Engineer: The target is a DUF38 domain-containing protein from Caenorhabditis nigoni, possibly just one domain: MTPPTLFHLAAKSLAQGIHKEKIPFDFKLDTKSSNAVVRELLELNTNNIKKLKTHKNQLSTLTELDLRKCQIDEEGVLNLKHFKLHSLEFGHLWLGTTTKFSK

The starting binder is a nanobody, numbered sequentially along its chain: QVKLQESGGGLVQPGGSLRLSCASSVPISDFIILGWYRQAPGKQRELVAGIALEVLTYYADSVKGRFTISRDDAKNTVFLQMNSLTTEDTAVYYCNARRLRGGRFYDYWGQGTQVTVSS

Backbone model:
């Protein structure tokens, strides 16, 4: 088991605050932070995928997204087009197997 | 109604190339995922190459560097360029497209086109 880094702990803490809606999230994240925070948000609850619309400006640098456990609707797909994703992963709910699409 | 029509299959020698086309009766921008599957005799159908969100690609390990998926939205067509073919690439190739409507996945398939790599 690899011990968590300070960066990892910070990303997890921010994701928890955003998930619980206990902190104002009005600042733009860099790519590394956006990817980590979104990963943690989806680990907390897959419905947090909807927060990508709510916080699209703060998360605009997002390049990696894991949808293996997420269900999204047509509006959700359209929202994903706002991001310049380099990596997108689908699970068995989408393709019957795990498949990673990349740039 | 959505119709997908493959073309471009045939017989080719090892080391050769083929380009498969898949024409769609609707704009291909309607689909979240476009892809090519193949099924060889006695094997399960496998995803060979795909495009998600218009720009993200997937390639099976067995075809990376040899196959290229592409799209031409103006022609409503998806392509699979297959280079450096080997006998292991012999299969029926199927075009597949997936979209969401009303929160449900809809999955469309072409009829398939035979690719045979033989000396």
């Amino acid at each position: 088991m690899t011990p968590p880094t300070l960066f990892h702990l910070a990303a997890k803490s921010l994701a928890q605050g955003i998930h619980k809606e206990k902190i104002p999230f009005d600042f733009k994240l860099d790519t590394k932070s956006s990817n980590a925070v979104v990963r943690e948000l989806l680990e907390l609850n897959t419905n947090n995928i909807k927060k990508l619309k709510t916080h699209k400006n703060q998360l605009s640098t997002l390049t990696e997204l894991d949808l293996r456990k997420c269900q999204i609707d047509e509006e959700g797909v359209l929202n994903l087009k706002h991001f310049k994703l380099h990596s997108l992963e689908f699970g068995h709910l989408w393709l019957g197997t795990t498949t990673k699409f990349s740039k | 109604q959505v119709k997908l029509q493959e073309s471009g299959g045939g017989l080719v020698q090892p080391g050769g190339s083929l380009r498969l086309s898949c024409a769609s009766s609707v704009p291909i921008s309607d689909f979240i995922i476009l892809g090519w599957y193949r099924q060889a005799p006695g094997k399960q159908r496998e995803l060979v190459a795909g495009i998600a969100l218009e720009v993200l690609t997937y390639y099976a390990d067995s075809v990376k560097g040899r196959f290229t998926i592409s799209r031409d939205d103006a022609k409503n067509t998806v392509f699979l360029q297959m280079n450096s073919l080997t006998t292991e690439d012999t299969a029926v190739y199927y075009c597949n497209a997936r979209r969401l409507r009303g929160g449900r996945f809809y999955d469309y398939w072409g009829q398939g086109t035979q690719v045979t790599v033989s000396s």

How does it sit?

Analyst: Structures and binding outcomes here are all computed, not measured. In the binder, CDR1 residues Ile32 and Ile33 rest on hydrophobic target side chains, including Trp94 and Phe90 respectively. CDR2 lies along the target's strands around Leu88 and Phe101, while CDR3 reaches its helical Glu74 and Trp94. This design is our initial template, the running best against which each round is compared.

Engineer: Is it true that glycine 50 to isoleucine, with threonine 57 to glutamine, would leave binding unaffected?

Analyst: No, predicted binding drops sharply. In CDR2, Gly50 grazes target Phe101, and Thr57 hydrogen-bonds to target Ser102 through both backbone and side chain. The variant has no reliable pose. Crowding or lost hydrogen bonding could be responsible, but the substitutions cannot be separated.

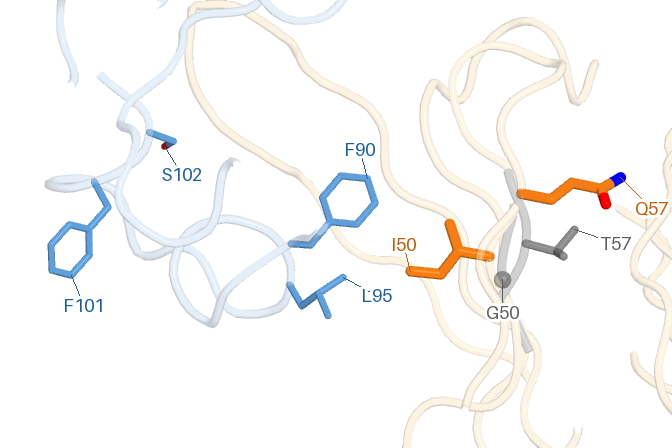
Glycine 50 to isoleucine and threonine 57 to glutamine near target Phe101 and Ser102, with old side chains gray, new ones orange and target residues blue. These views use one predicted model apiece and draw its polar contacts as dashes; only those that persist from model to model count as bonds in the text.

Engineer: What happens to binding with leucine 53 to methionine?

Analyst: It is predicted to get much weaker. Leu53 in CDR2 nestles against target Leu80 and Leu88; with methionine, the binder's placement is uncertain. Both are hydrophobic, so leucine's branched shape may matter.

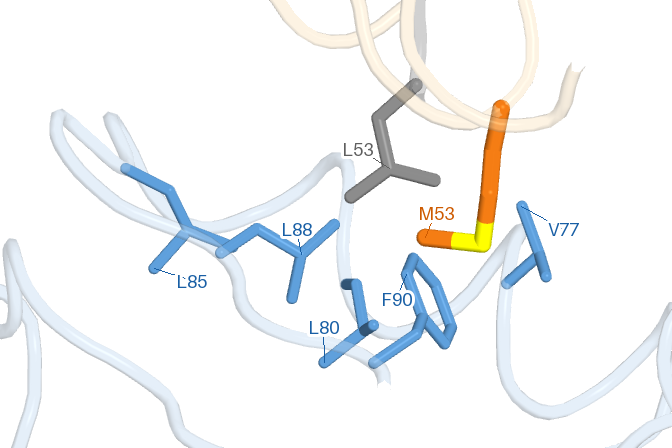
Leucine 53 to methionine, with target Leu80 and Leu88.

Engineer: Is isoleucine 33 to alanine better, worse or the same as the template?

Analyst: Far worse, by prediction. Ile33 contacts target Phe90, Leu95 and Phe101, and the variant yields no dependable complex. Alanine probably leaves this oily patch underfilled.

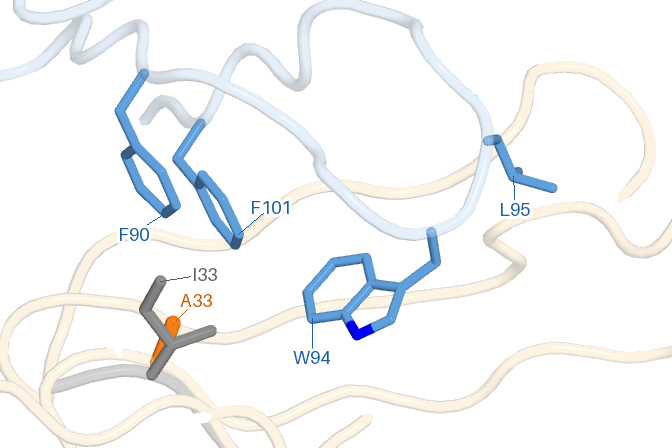
Isoleucine 33 to alanine, with target Phe90, Leu95 and Phe101.

Engineer: How would binding shift with alanine 52 to valine?

Analyst: It would likely weaken. Ala52 in CDR2 sits against the rings of target Phe90 and Phe101. Valine gives no trustworthy pose, perhaps because there is room for little more than a methyl group.

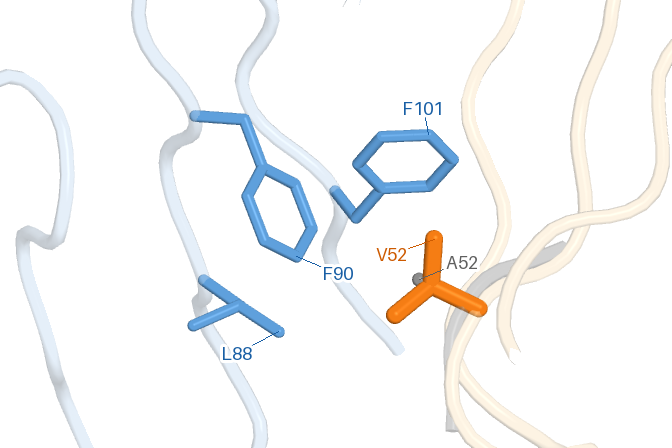
Alanine 52 to valine, with target Phe90 and Phe101.

Engineer: What's the binding verdict on leucine 56 to lysine?

Analyst: Unfavorable: much weaker predicted binding. Leu56 in CDR2 lies among target Leu85, His86, Leu88, Phe101, Ser102 and Lys103. With lysine the arrangement is unresolved; a charge plausibly fits poorly in this largely hydrophobic niche.

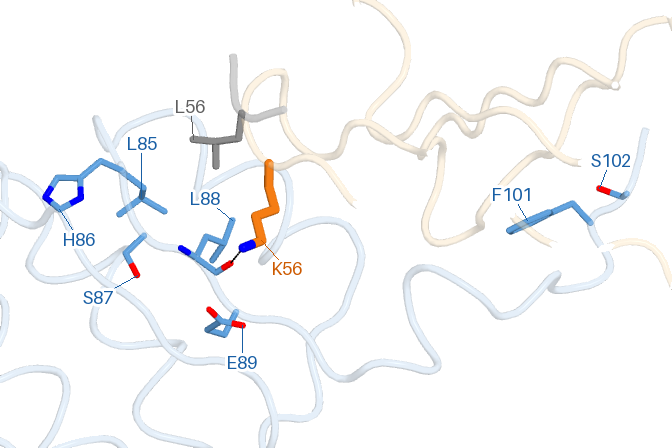
Leucine 56 to lysine, with target Leu85, His86, Leu88 and Phe101.

Engineer: Tell me whether glutamate 54 to glutamine gains or loses affinity.

Analyst: It loses predicted affinity. Glu54 in CDR2 forms a salt bridge with target Lys81, and the variant cannot be placed reliably. Glutamine is similar in size but neutral, which points to the charge.

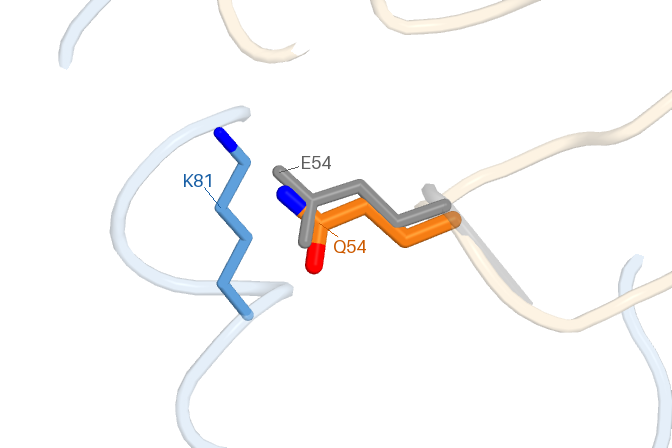
Glutamate 54 to glutamine, with target Lys81.

Engineer: Would tyrosine 58 to tryptophan leave binding unaffected?

Analyst: Yes, essentially unaffected in the prediction. Either ring at this CDR2 position leans on target Thr99 and Phe101, so the larger one seems tolerated without adding anything. The template keeps tyrosine.

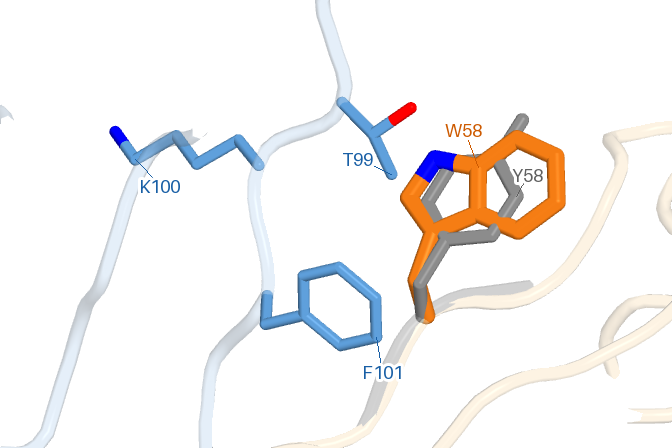
Tyrosine 58 to tryptophan, with target Thr99 and Phe101.

Engineer: What happens with isoleucine 32 to valine plus leucine 56 to alanine?

Analyst: Predicted binding gets much weaker, with no convincing pose. Ile32 touches target Val77 and Trp94, while Leu56 fills the niche beside target Leu88. Both substitutions remove hydrophobic bulk, and either could be responsible.

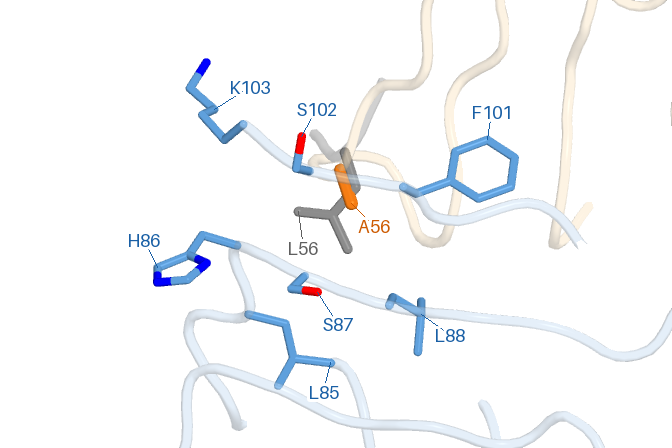
Leucine 56 to alanine, with target Leu85, Leu88 and Phe101.

Engineer: Is alanine 52 to tyrosine, with phenylalanine 105 to leucine, better, worse or the same?

Analyst: Far worse in the model, and the binding geometry is uncertain. Phe105 in CDR3 rests on target Trp94, and Ala52 on target Phe90 and Phe101. Given the valine result, crowding at 52 is plausible, though this pair cannot establish it.

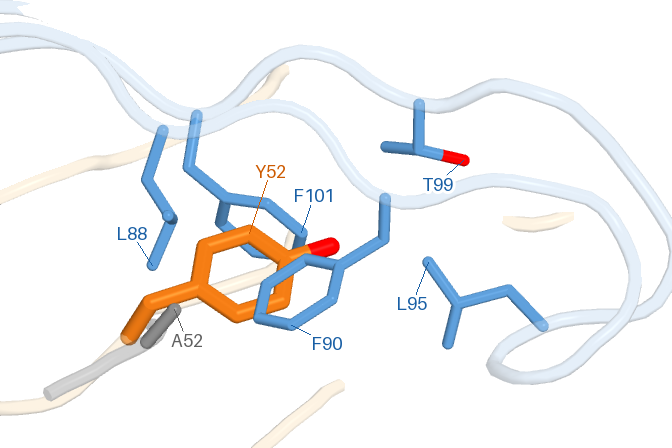
Alanine 52 to tyrosine, laid onto the earlier design's pose, with target Phe90 and Phe101.

Engineer: How would binding shift with glutamate 54 to tyrosine?

Analyst: It would likely weaken greatly. No credible pose emerges. Like glutamine, tyrosine cannot form the salt bridge to target Lys81, and its bulk may cost something further.

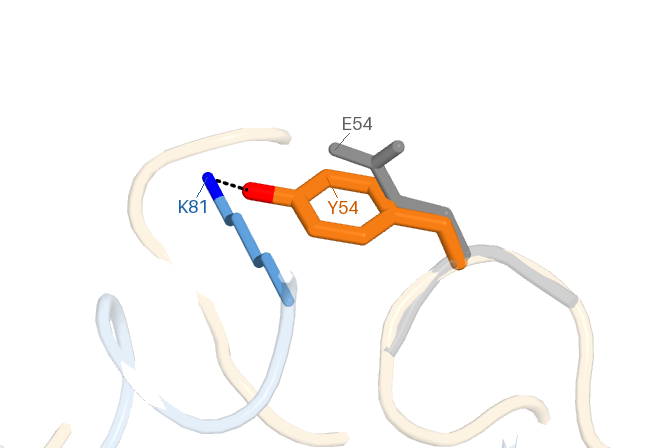
Glutamate 54 to tyrosine, with target Lys81.

Engineer: What's the verdict on isoleucine 32 to phenylalanine together with leucine 56 to phenylalanine?

Analyst: Unfavorable: far weaker predicted binding, without a settled pose. The rings may be too large where the original side chains meet target Trp94 and Leu88 respectively, but neither substitution is isolated.

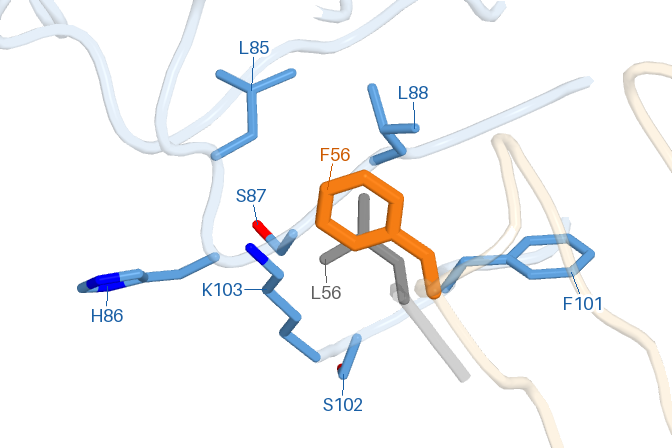
Leucine 56 to phenylalanine, with target Leu85, Leu88 and Phe101.

Engineer: Does arginine 101 to tyrosine gain or lose affinity?

Analyst: It is expected to lose affinity. Arg101 in CDR3 makes a salt bridge with target Glu74. The variant's placement is unreliable, consistent with the loop needing that charge pairing.

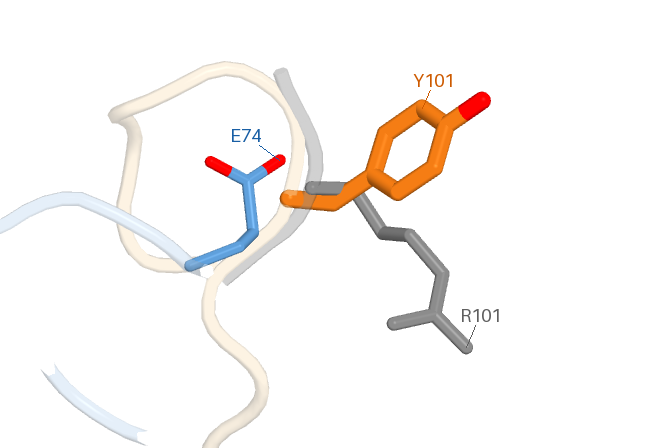
Arginine 101 to tyrosine, with target Glu74.

Engineer: Is it true that leucine 56 to isoleucine would leave binding unaffected?

Analyst: No, predicted binding drops steeply, leaving no dependable pose. Isoleucine matches leucine in size and oiliness but branches nearer the backbone. The niche by target Leu85, Leu88 and Phe101 therefore appears to select for shape as well as chemistry.

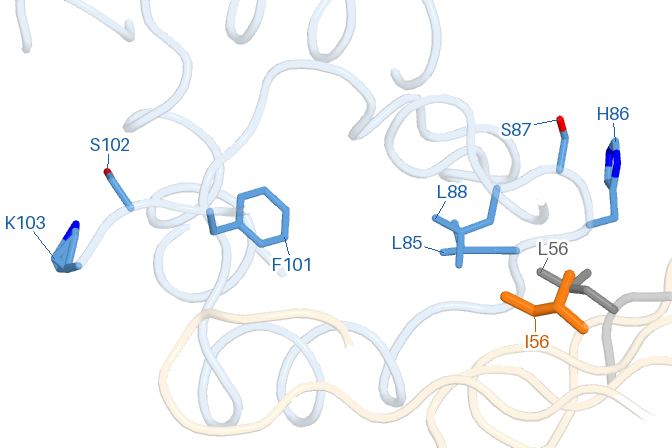
Leucine 56 to isoleucine, with target Leu85, Leu88 and Phe101.

Engineer: What happens with phenylalanine 105 to methionine?

Analyst: Predicted binding improves. Methionine lies against target Trp94 as phenylalanine does, while binder Ile33 loses its contact with target Phe101. Those contacts do not explain the gain, though a nonaromatic chain may fit the tryptophan more comfortably. Met105 enters the template.

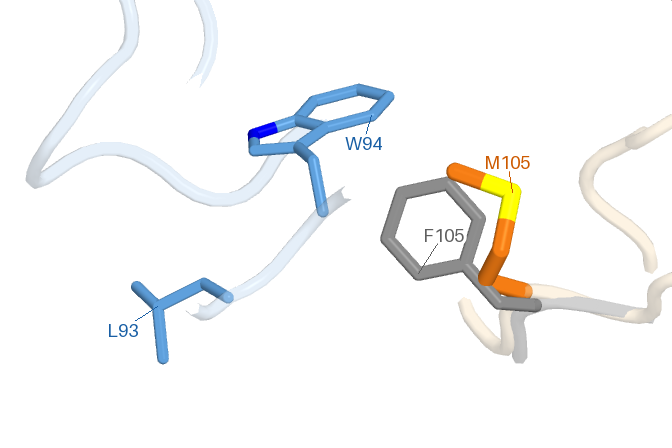
Phenylalanine 105 to methionine, with target Leu93 and Trp94.

Engineer: Is arginine 98 to threonine, with leucine 100 to phenylalanine, better, worse or the same as this template?

Analyst: Far worse, as computed. In CDR3, Arg98 hydrogen-bonds to the backbone of target Trp94 and touches Leu95, while Leu100 contacts target Ile72, Asp73, Glu74, Val77 and Trp94. The variant cannot be positioned with confidence. Threonine may fall short, or phenylalanine may crowd the site.

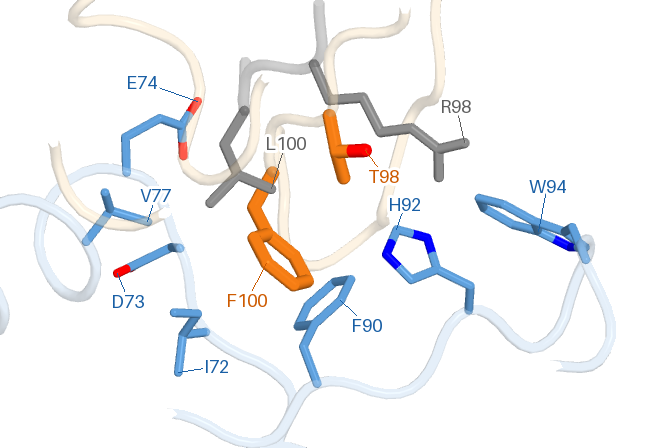
Arginine 98 to threonine and leucine 100 to phenylalanine, with target Ile72, Glu74, Val77 and Trp94.

Engineer: How would binding shift with serine 29 to methionine plus glycine 103 to tyrosine?

Analyst: It would probably strengthen. Position 29 in CDR1 only brushes target Lys81, before and after. In CDR3, Gly103 skims target Asp73, whereas tyrosine spreads across the target loop of Gln71, Ile72 and Asp73. Binder Gly102 gains a backbone-to-backbone hydrogen bond with target Glu74, and binder Leu100 lets go of Ile72. The added loop coverage suggests tyrosine contributes, but neither substitution is tested alone. Both join the template.

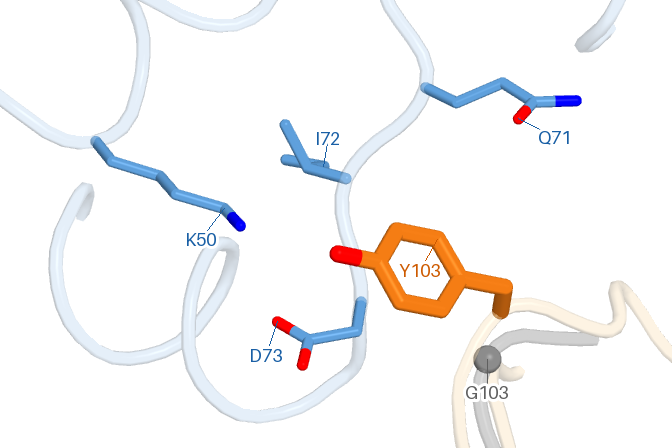
Glycine 103 to tyrosine, with target Gln71, Ile72 and Asp73.

Engineer: What's the verdict on methionine 105 to leucine?

Analyst: Favorable: stronger predicted binding, so the template takes Leu105. The partner is still target Trp94, and the contacts reveal no cause; a compact aliphatic chain may simply fit better. This also points toward tyrosine 52 as the problem in the earlier pair containing Leu105, although the template differs.

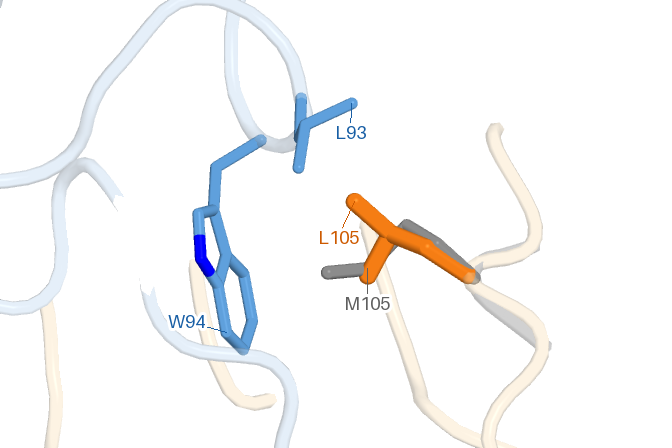
Methionine 105 to leucine, with target Leu93 and Trp94.

Engineer: Tell me whether glycine 102 to phenylalanine gains or loses affinity.

Analyst: It loses predicted affinity. Gly102 in CDR3 uses its backbone to hydrogen-bond with both the backbone and side chain of target Glu74. Phenylalanine keeps no consistent target contact, perhaps because the loop needs a conformation that glycine adopts most easily.

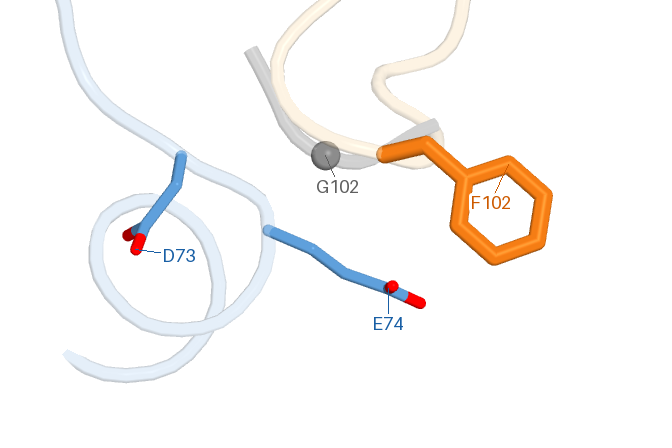
Glycine 102 to phenylalanine, with target Asp73 and Glu74.

Engineer: Would glycine 102 to leucine leave binding unaffected?

Analyst: No, predicted binding drops. Leucine also makes no lasting contact, so the hydrogen bonds to target Glu74 disappear, and binder Leu100 loses touch with that residue too. Bulk here, aromatic or aliphatic, seems to disturb the loop's approach.

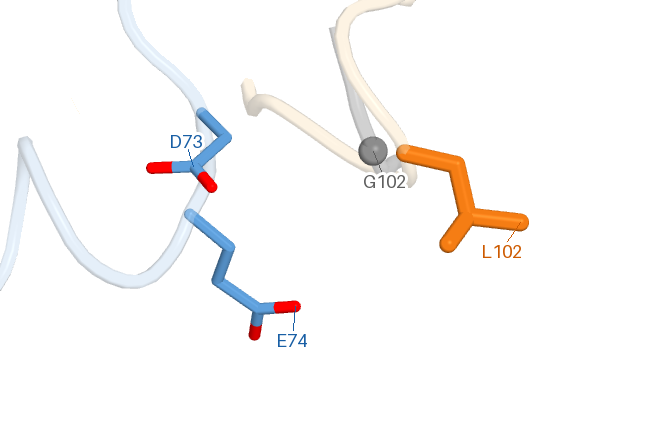
Glycine 102 to leucine, with target Asp73 and Glu74.

Engineer: Which design comes out best overall?

Analyst: The template carrying serine 29 to methionine, glycine 103 to tyrosine and phenylalanine 105 to leucine. Its predicted binding is far better than the start's, though confidence in the modelled interface is only moderate.

Its sequence is: QVKLQESGGGLVQPGGSLRLSCASSVPIMDFIILGWYRQAPGKQRELVAGIALEVLTYYADSVKGRFTISRDDAKNTVFLQMNSLTTEDTAVYYCNARRLRGYRLYDYWGQGTQVTVSS

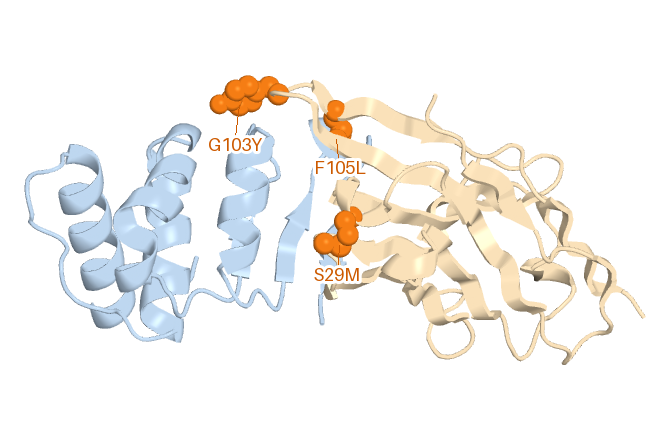
The whole final complex, with the target pale blue, the binder pale orange and side chains that differ from the start as orange spheres.

Engineer: What does this target want from a binder?

Analyst: The predictions favor closely fitted hydrophobic side chains on the target surface around Leu88, Phe90 and Phe101: isoleucine at binder position 33, a small alanine at 52, and leucines at 53 and 56. Either tyrosine or tryptophan serves at 58. They also favor complementary charges, with binder Glu54 facing target Lys81 and binder Arg101 facing target Glu74.

In CDR3, they prefer leucine at 105 against target Trp94 and glycine at 102 for backbone bonding to target Glu74. Tyrosine at 103 covers the neighboring target loop, though its benefit is seen only alongside Met29. Binder Ile32, Thr57, Arg98 and Leu100 also carry contacts and look worth keeping, on evidence from paired substitutions only.

The predictions argue against removing either salt bridge, shrinking 33, adding bulk at 52 or 102, and replacing the leucines at 53 and 56, even with similar hydrophobic residues.